How does a binder hold on to a helical surface where oily side chains lie right beside charged ones? That was the problem posed by our target, a DUF6074 family protein from Agrobacterium, whose site mixed methionines, alanines and valines with glutamates, arginines and lysines. The binder was a nanobody, numbered here sequentially along its chain.

The target sequence was: MNSPPSECEIIVFPPSRQIGKARRLAELMIPLQIKEERKRAASYYSRQRDRFDIQMIAAGYSLERRKAELGLFEETLAIEMGRFVVKLAKQKKAEKAKQDERERVQE

The starting nanobody was: EVQLVESGGGVVQPGGSLRLSCVASRIDFSSAHMAWYRQTPGNQRDWLATILPGGSTGYADSVKGRFTVSRDNAKNTVYLQMNSLRPEDTALYYCRDLESDYWGQGTLVTVSS

Folding the sequences together gives this model.
């Protein structure tokens, strides 16, 4: 048998349980969207969705199950995108405070 | 550049309901990720709810089951339906395009007997 590697990389966790993947996707998408690179952000999302769908088809998921899993993943993505905006605001405030302190010390 | 106008705030009794509206301009609204936040004096803005372009939603635990976010792409409008309001929901409410660094003036909700 000289086929490519088996589907041993088939989903260990269904997409609905992959909170870390949703978080990383939000962290990729939000900065690109702020930079007005919305096509690139959309591309990251669509490639992830397609990878999940391919993996679920290979795992034998029905169409209805795949839709349910993607919907739950999108709910998690919505949560992580909203939270990441707050995280970015905290980081920018902290970076500004450090820069202001350095400027004060250098005077 | 981005303009977001929140409205619908007011004074309500505990247990009451309000519907907030946010009209967006100068964005591609149908592809926008829209969200609601709130802020009390001296505190950071708290995330409440997000709605994706395709209509999928996510909620903070503190409002899940009481608040519902929705959108009308034809009107460039996002809504927040707030039910079972509590005194701790008193805040200035903001909508946001998650793809921008813009914060509007918000709309004030006061829950008081």
């Amino acid at each position: 048998m000289n086929s490519p590697p088996s589907e041993c990389e088939i989903i260990v966790f269904p997409p609905s349980r992959q909170i870390g993947k949703a978080r990383r996707l939000a962290e990729l998408m939000i900065p690109l969207q702020i930079k007005e690179e919305r096509k690139r952000a959309a591309s990251y999302y669509s490639r992830q969705r397609d990878r999940f769908d391919i993996q679920m088809i290979a795992a034998g998921y029905s169409l209805e199950r795949r839709k349910a899993e993607l919907g739950l993943f999108e709910e998690t993505l919505a949560i992580e995108m909203g939270r990441f905006v707050v995280k970015l605001a905290k980081q920018k405030k902290a970076e500004k405070a450090k820069q202001d302190e350095r400027e004060r010390v250098q005077e | 550049e981005v303009q977001l106008v929140e409205s619908g705030g007011g004074v309500v009794q505990p247990g009451g309901s309000l519907r907030l509206s946010c009209v967006a301009s100068r964005i591609d609204f149908s592809s926008a990720h829209m969200a609601w936040y709130r802020q009390t004096p001296g505190n950071q803005r708290d995330w409440l709810a997000t709605i994706l372009p395709g209509g999928s939603t996510g909620y903070a635990d503190s409002v899940k089951g009481r608040f519902t976010v929705s959108r009308d792409n034809a009107k460039n409008t996002v809504y927040l339906q707030m039910n079972s309001l509590r005194p701790e929901d008193t805040a200035l409410y903001y909508c946001r395009d998650l793809e921008s660094d813009y914060w509007g003036q918000g709309t004030l909700v006061t829950v008081s007997s």

Every structure and outcome you will hear about was computed, by predicting the complex and assessing its interface, and none was measured.

The first candidate, G58F/E99F, showed far poorer predicted binding. In the binder, CDR2's Gly58 had only grazed the target, while CDR3's Glu99 had lain against target Gln33 and formed a salt bridge with Arg38. Two phenylalanines added bulk and removed that charge pair, but the variant could not be placed reliably, and neither mutation could be singled out.

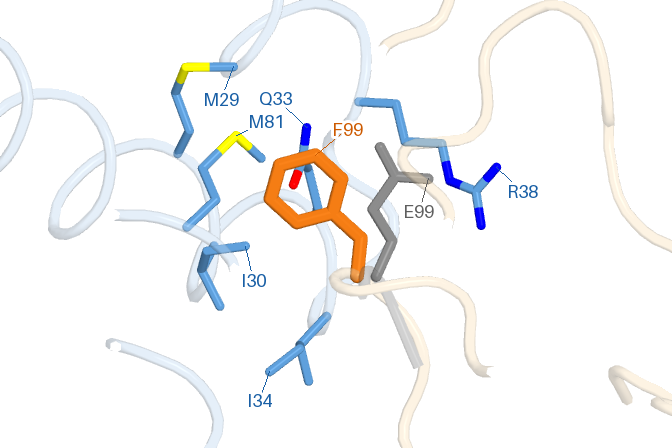
E99F is overlaid on the earlier pose near target Gln33 and Arg38, with the old side chain gray, the new one orange and target residues blue. Dashes in these pictures mark polar contacts in a single prediction; the text follows the consensus of the predictions, so the two can differ.

S56D presumably made the binder far inferior to the best design so far. Ser56 in CDR2 had hydrogen-bonded to target Glu74. No trustworthy pose emerged, but a carboxylate there would probably trade that bond for repulsion.

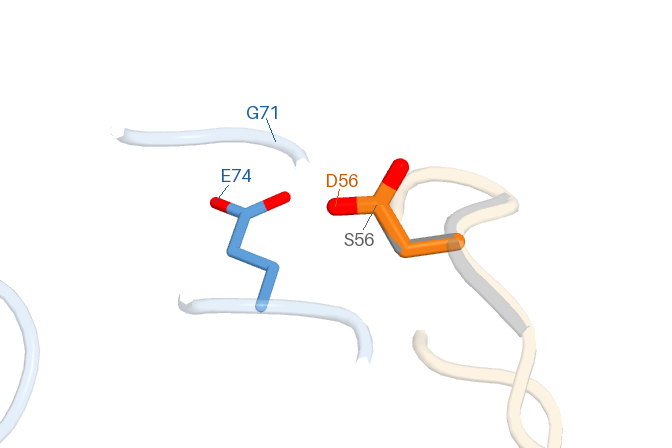
S56D is overlaid on the earlier pose beside target Gly71 and Glu74.

Following G58Y/D101Q, predicted binding was reduced. Tyrosine put a ring where glycine had skimmed target Glu75, Ala78 and Ile79, and glutamine removed the charge that paired binder Asp101 with target Lys92. With the pose uncertain, the cause stayed open.

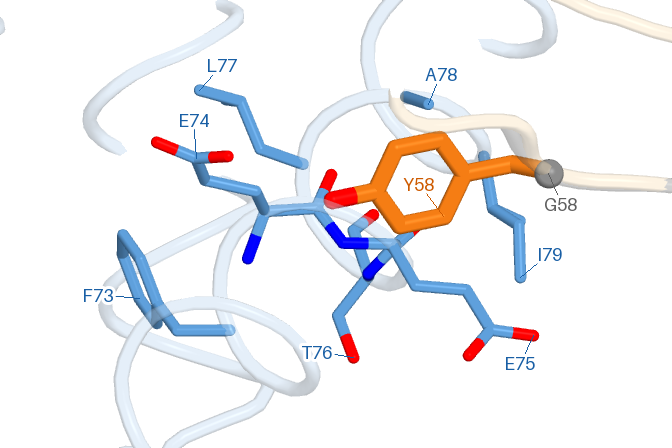
G58Y is overlaid on the earlier pose near target Glu75, Ala78 and Ile79.

When L52S was modeled, the complex was destabilized. Leu52 in CDR2 had rested on target Glu74 and Ala78. Serine's contacts could not be established, though a small polar group would likely cover that helix less well.

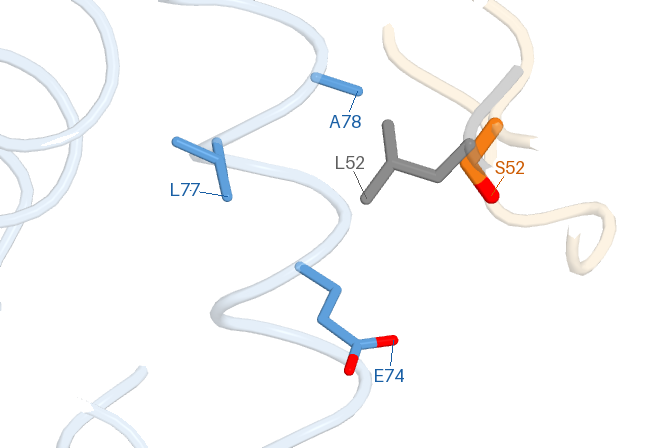
L52S is shown with target Glu74, Leu77 and Ala78.

E99R was classed as strongly affinity-reducing in the prediction. It gave no dependable pose, but turning the salt-bridge partner of target Arg38 into another positive charge plausibly caused repulsion.

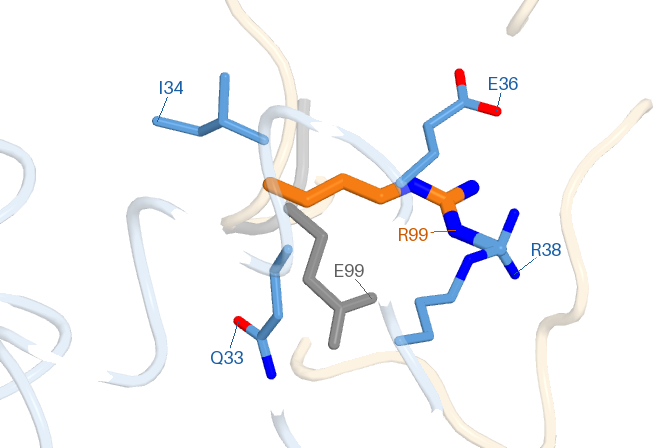
E99R is shown with target Gln33, Ile34, Glu36 and Arg38.

The T50I/Y59G variant showed much poorer computed binding, and its placement was unresolved. In CDR2, Thr50 had hydrogen-bonded to the backbone of target Ala78, which isoleucine's side chain cannot do. Tyr59 had hardly reached target Ile79, although glycine there might have loosened the binder itself.

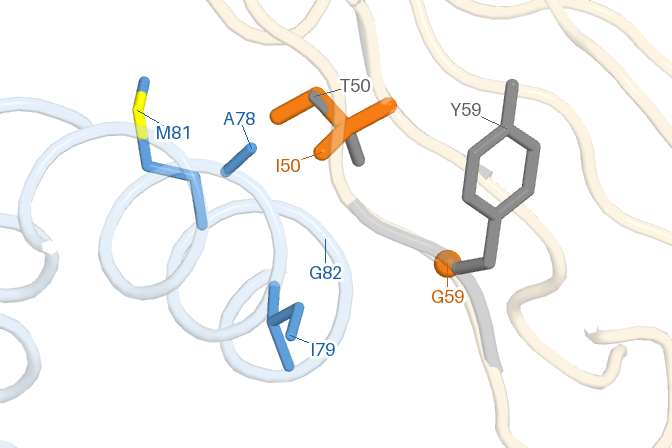
T50I/Y59G is overlaid on the earlier pose near target Ala78, Ile79, Met81 and Gly82.

E99L presumably made the binder far superior, and it became the best design so far. Leucine gave up the salt bridge but still lay against target Arg38, and it now packed on Met29 in place of Gln33. Binder Trp103 also gained contact with target Val85. My inference is that this spot rewarded a well-fitting hydrophobic group more than a charge, especially as binder Asp97 still paired with Arg38. All later candidates were built with E99L as their starting point.

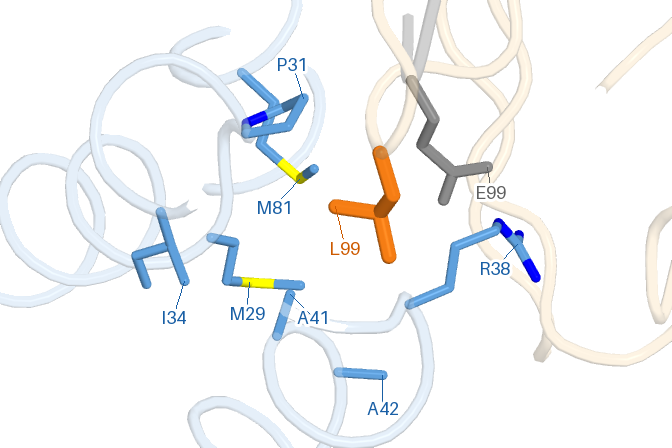
E99L is shown among target Met29, Arg38, Ala41, Ala42 and Met81.

Following L98V, modeled binding was reduced. Leu98 in CDR3 had packed on target Met81, whereas valine touched Ile30, Met81 and Val85, and binder Leu99 also reached Ile30. The wider set of contacts did not explain the loss.

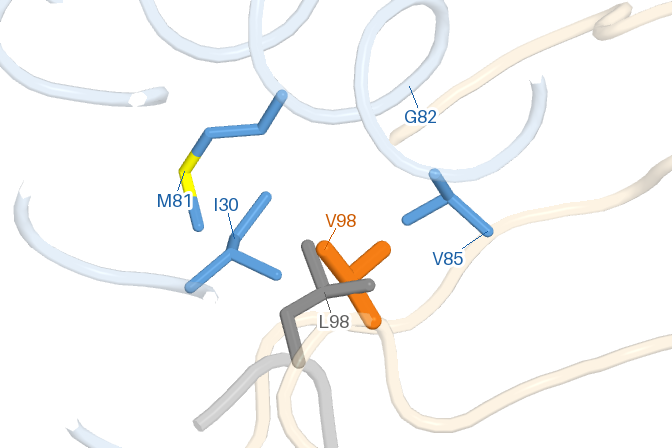
L98V is shown with target Ile30, Met81 and Val85.

When R96Y was modeled, the complex was essentially unaffected. Tyrosine leaned on target Val85 just as this CDR3 arginine had. Binder Leu99 gained target Ile30, while the salt bridge from binder Asp101 to target Lys92 disappeared, suggesting that it was dispensable.

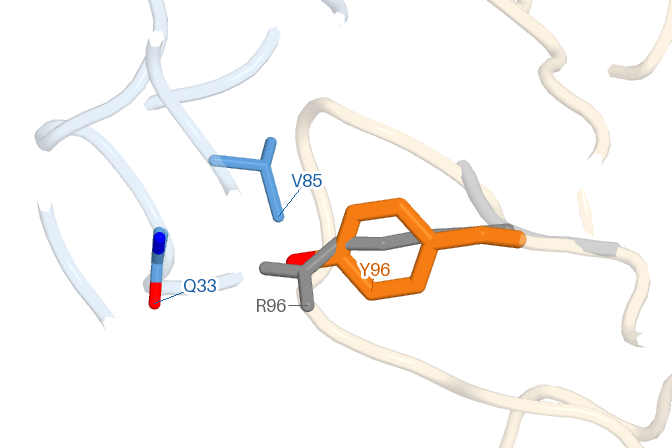
R96Y is shown with target Gln33 and Val85.

The prediction classed D28G/L99I as affinity-reducing. CDR1's Asp28 had only brushed target Arg38, and glycine made no lasting contact. Isoleucine at 99 met target Gln33 in place of Met29. Binder Leu98 gained target Ile30, but Asp97 lost its bridge to Arg38 and Trp103 left Val85. Isoleucine's earlier branch point may have fitted poorly, though the glycine could share the blame.

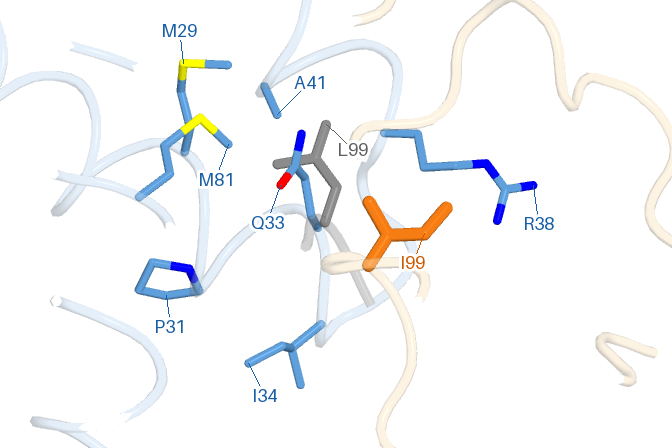
L99I is shown with target Met29, Gln33 and Arg38.

The R96Y/D101Y variant showed about the same predicted binding. Tyr96 again kept target Val85, while Tyr101 exchanged the Lys92 salt bridge for packing on target Gln33 and Ile34, apparently an even trade.

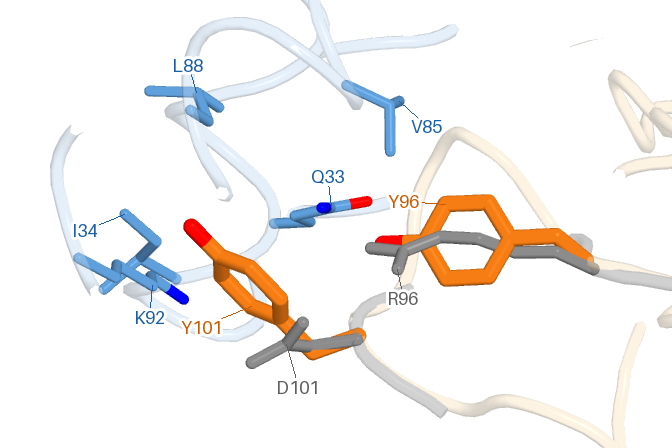
R96Y/D101Y is shown with target Gln33, Ile34, Val85 and Lys92.

D28E/L52F presumably left the binder far inferior to the best design so far. Glu28 found no steady partner. Phe52 kept target Glu74 and Ala78 and also reached Leu77 and Met81, but the binder's framework Trp47 lost target Arg83. Perhaps the ring nudged the binder out of position, although it was not tested alone.

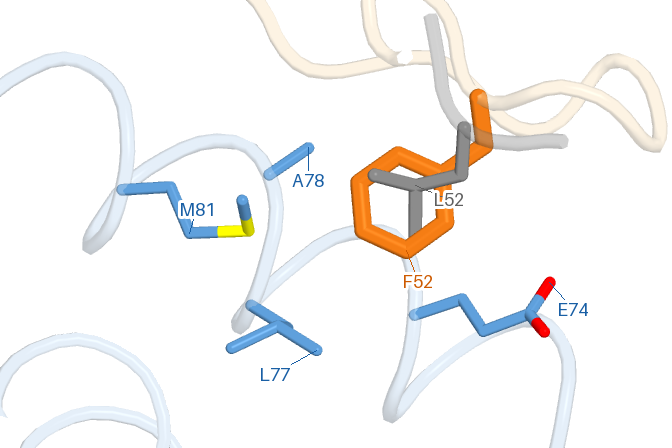
L52F is shown with target Glu74, Leu77, Ala78 and Met81.

Following T50R, computed binding was sharply reduced, and no convincing pose was found. Threonine had sat directly on target Ala78 and bonded to its backbone, so a long, charged arginine probably had too little room.

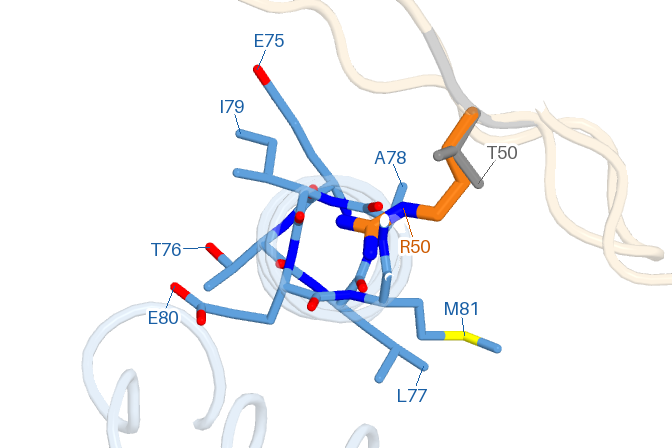
T50R is overlaid on the earlier pose near target Ala78, Met81 and Gly82.

When T57Y/L99F was modeled, the complex was greatly destabilized. Position 57 in CDR2 merely skimmed target Glu75 and Ala78, before and after. Phe99 kept target Arg38 but exchanged Met29 for Gln33 and Met81, and binder Trp103 lost Val85. The larger change in contacts pointed toward the phenylalanine, without proving it responsible.

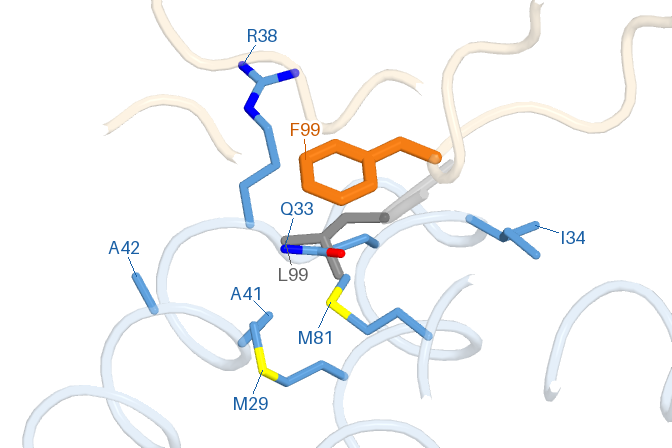
L99F is shown with target Met29, Gln33, Arg38 and Met81.

H33W/R96S came out as strongly affinity-reducing in the model. The binder's His33, in CDR1, had packed on target Met29 and Met81; tryptophan kept Met81 but swapped Met29 for Tyr45 and Leu77. Ser96 no longer held target Val85. Three polar links also broke, from binder Tyr37, Lys64 and Asp101 to the target's Gly82 backbone, Glu75 and Lys92, respectively. Such scattered losses suggested that the whole binder had shifted, possibly to accommodate the large indole.

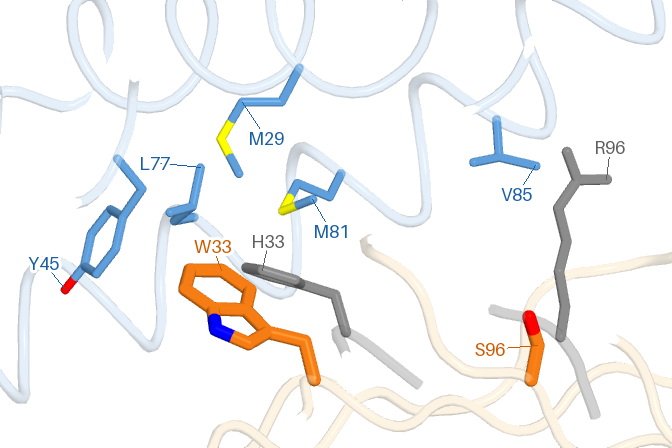
H33W/R96S is shown with target Met29, Tyr45, Leu77, Met81 and Val85.

The R96H/D97E variant showed essentially unchanged predicted binding. Histidine still touched target Val85, and the longer acid still paired with Arg38. Binder Lys64 lost its bridge to target Glu75 at no evident net cost.

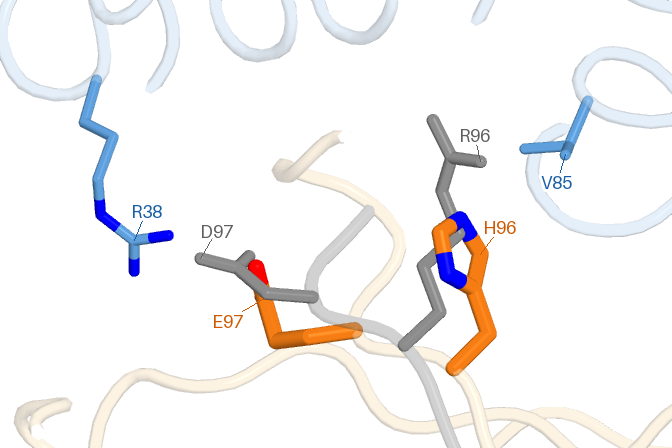
R96H/D97E is shown with target Arg38 and Val85.

S31A/L99N presumably made the binder much weaker than the best design so far. CDR1's Ser31 had scarcely met target Arg38, whereas Leu99 had packed on both Met29 and Arg38. A polar amide likely suited that hydrophobic contact poorly, but the pose was uncertain and the mutations came together.

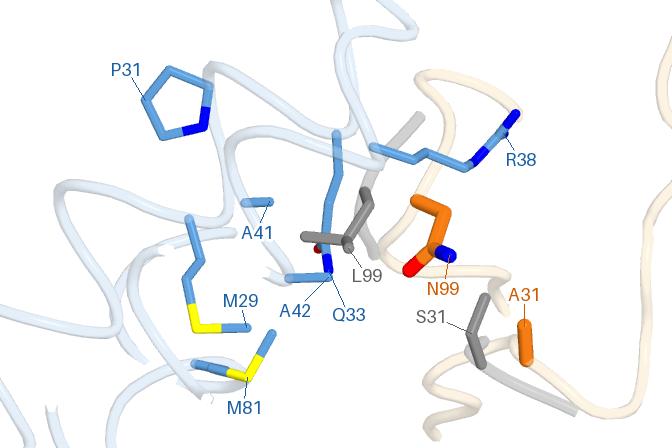
S31A/L99N is shown with target Met29, Arg38, Ala41 and Ala42.

Following H33F/D101G, predicted binding was enhanced, and this became the best design so far. Phenylalanine kept histidine's contacts with target Met29 and Met81 and added Tyr45, which binder Leu52 now reached too. Gly101 gave up the Lys92 salt bridge and made no steady contact. A nonpolar ring smaller than tryptophan plausibly suited the two methionines, though glycine's flexibility could also have contributed. Both mutations were carried forward.

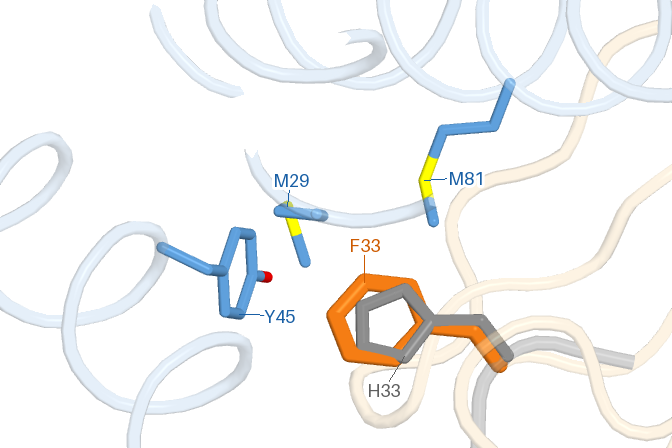
H33F is shown with target Met29, Tyr45 and Met81.

When L52I/R96G was modeled, the complex was largely unaffected, so neither mutation was kept. Ile52 retained target Tyr45, Glu74 and Ala78 while losing Leu77, and Gly96 let go of Val85. Position 96 thus seemed to contribute little, which made the tryptophan the likelier problem in H33W/R96S.

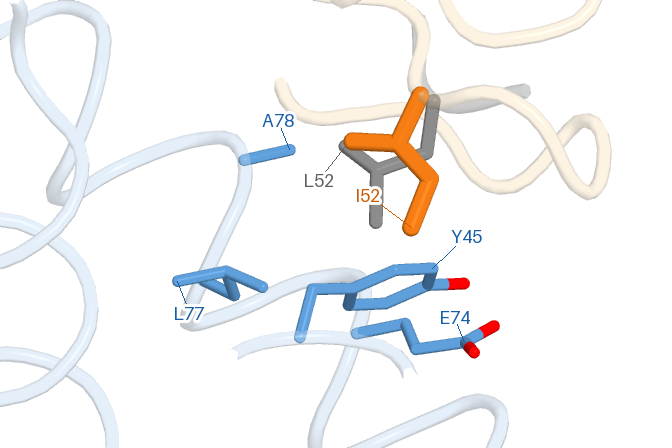
L52I is shown with target Tyr45, Glu74, Leu77 and Ala78.

The best design overall was therefore H33F/E99L/D101G. It was predicted to bind far better than the starting nanobody, with moderate confidence in the modeled interface.

Its sequence was: EVQLVESGGGVVQPGGSLRLSCVASRIDFSSAFMAWYRQTPGNQRDWLATILPGGSTGYADSVKGRFTVSRDNAKNTVYLQMNSLRPEDTALYYCRDLLSGYWGQGTLVTVSS

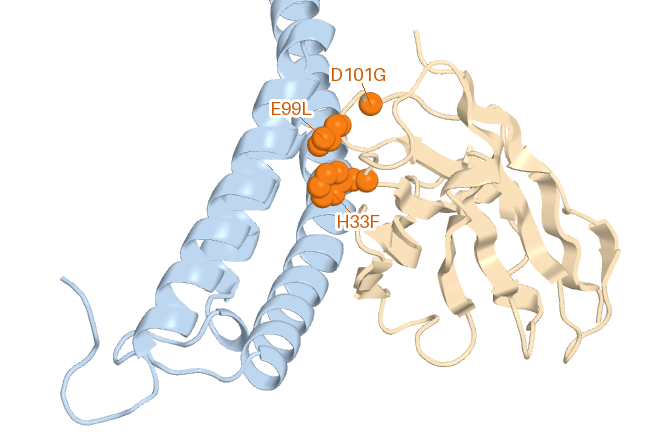
The whole final complex is shown with the target pale blue, the binder pale orange and the mutated side chains as orange spheres.

So what did this target want? The predictions favored hydrophobic side chains of the right shape around its two methionines. The clearest case was leucine at binder position 99, which in the final model lay on target Met29, Arg38, Ala41 and Ala42. Alongside it they favored Leu98 on target Met81 and, with less certainty, Phe33 against Met29, Tyr45 and Met81. Binder position 52 did best with a medium aliphatic residue, leucine or isoleucine.

They also favored keeping the small hydrogen-bonding residues Thr50 and Ser56, facing the target's Ala78 backbone and Glu74, and an acid at 97 remained paired with target Arg38. The binder's framework residues Tyr37, Gln44 and Trp47 lay along the target helix from Ile79 to Lys90 but were never varied, while positions 96 and 101 appeared tolerant.

The predictions argued against an acid at binder position 56, arginine at 50 or 99, serine at 52 and valine at 98. From paired mutations only, they also cautioned against tryptophan at 33, aromatic rings at 52 or 58, and isoleucine, phenylalanine or asparagine at 99. On this surface, they favored a good fit over simply touching more residues or preserving every salt bridge.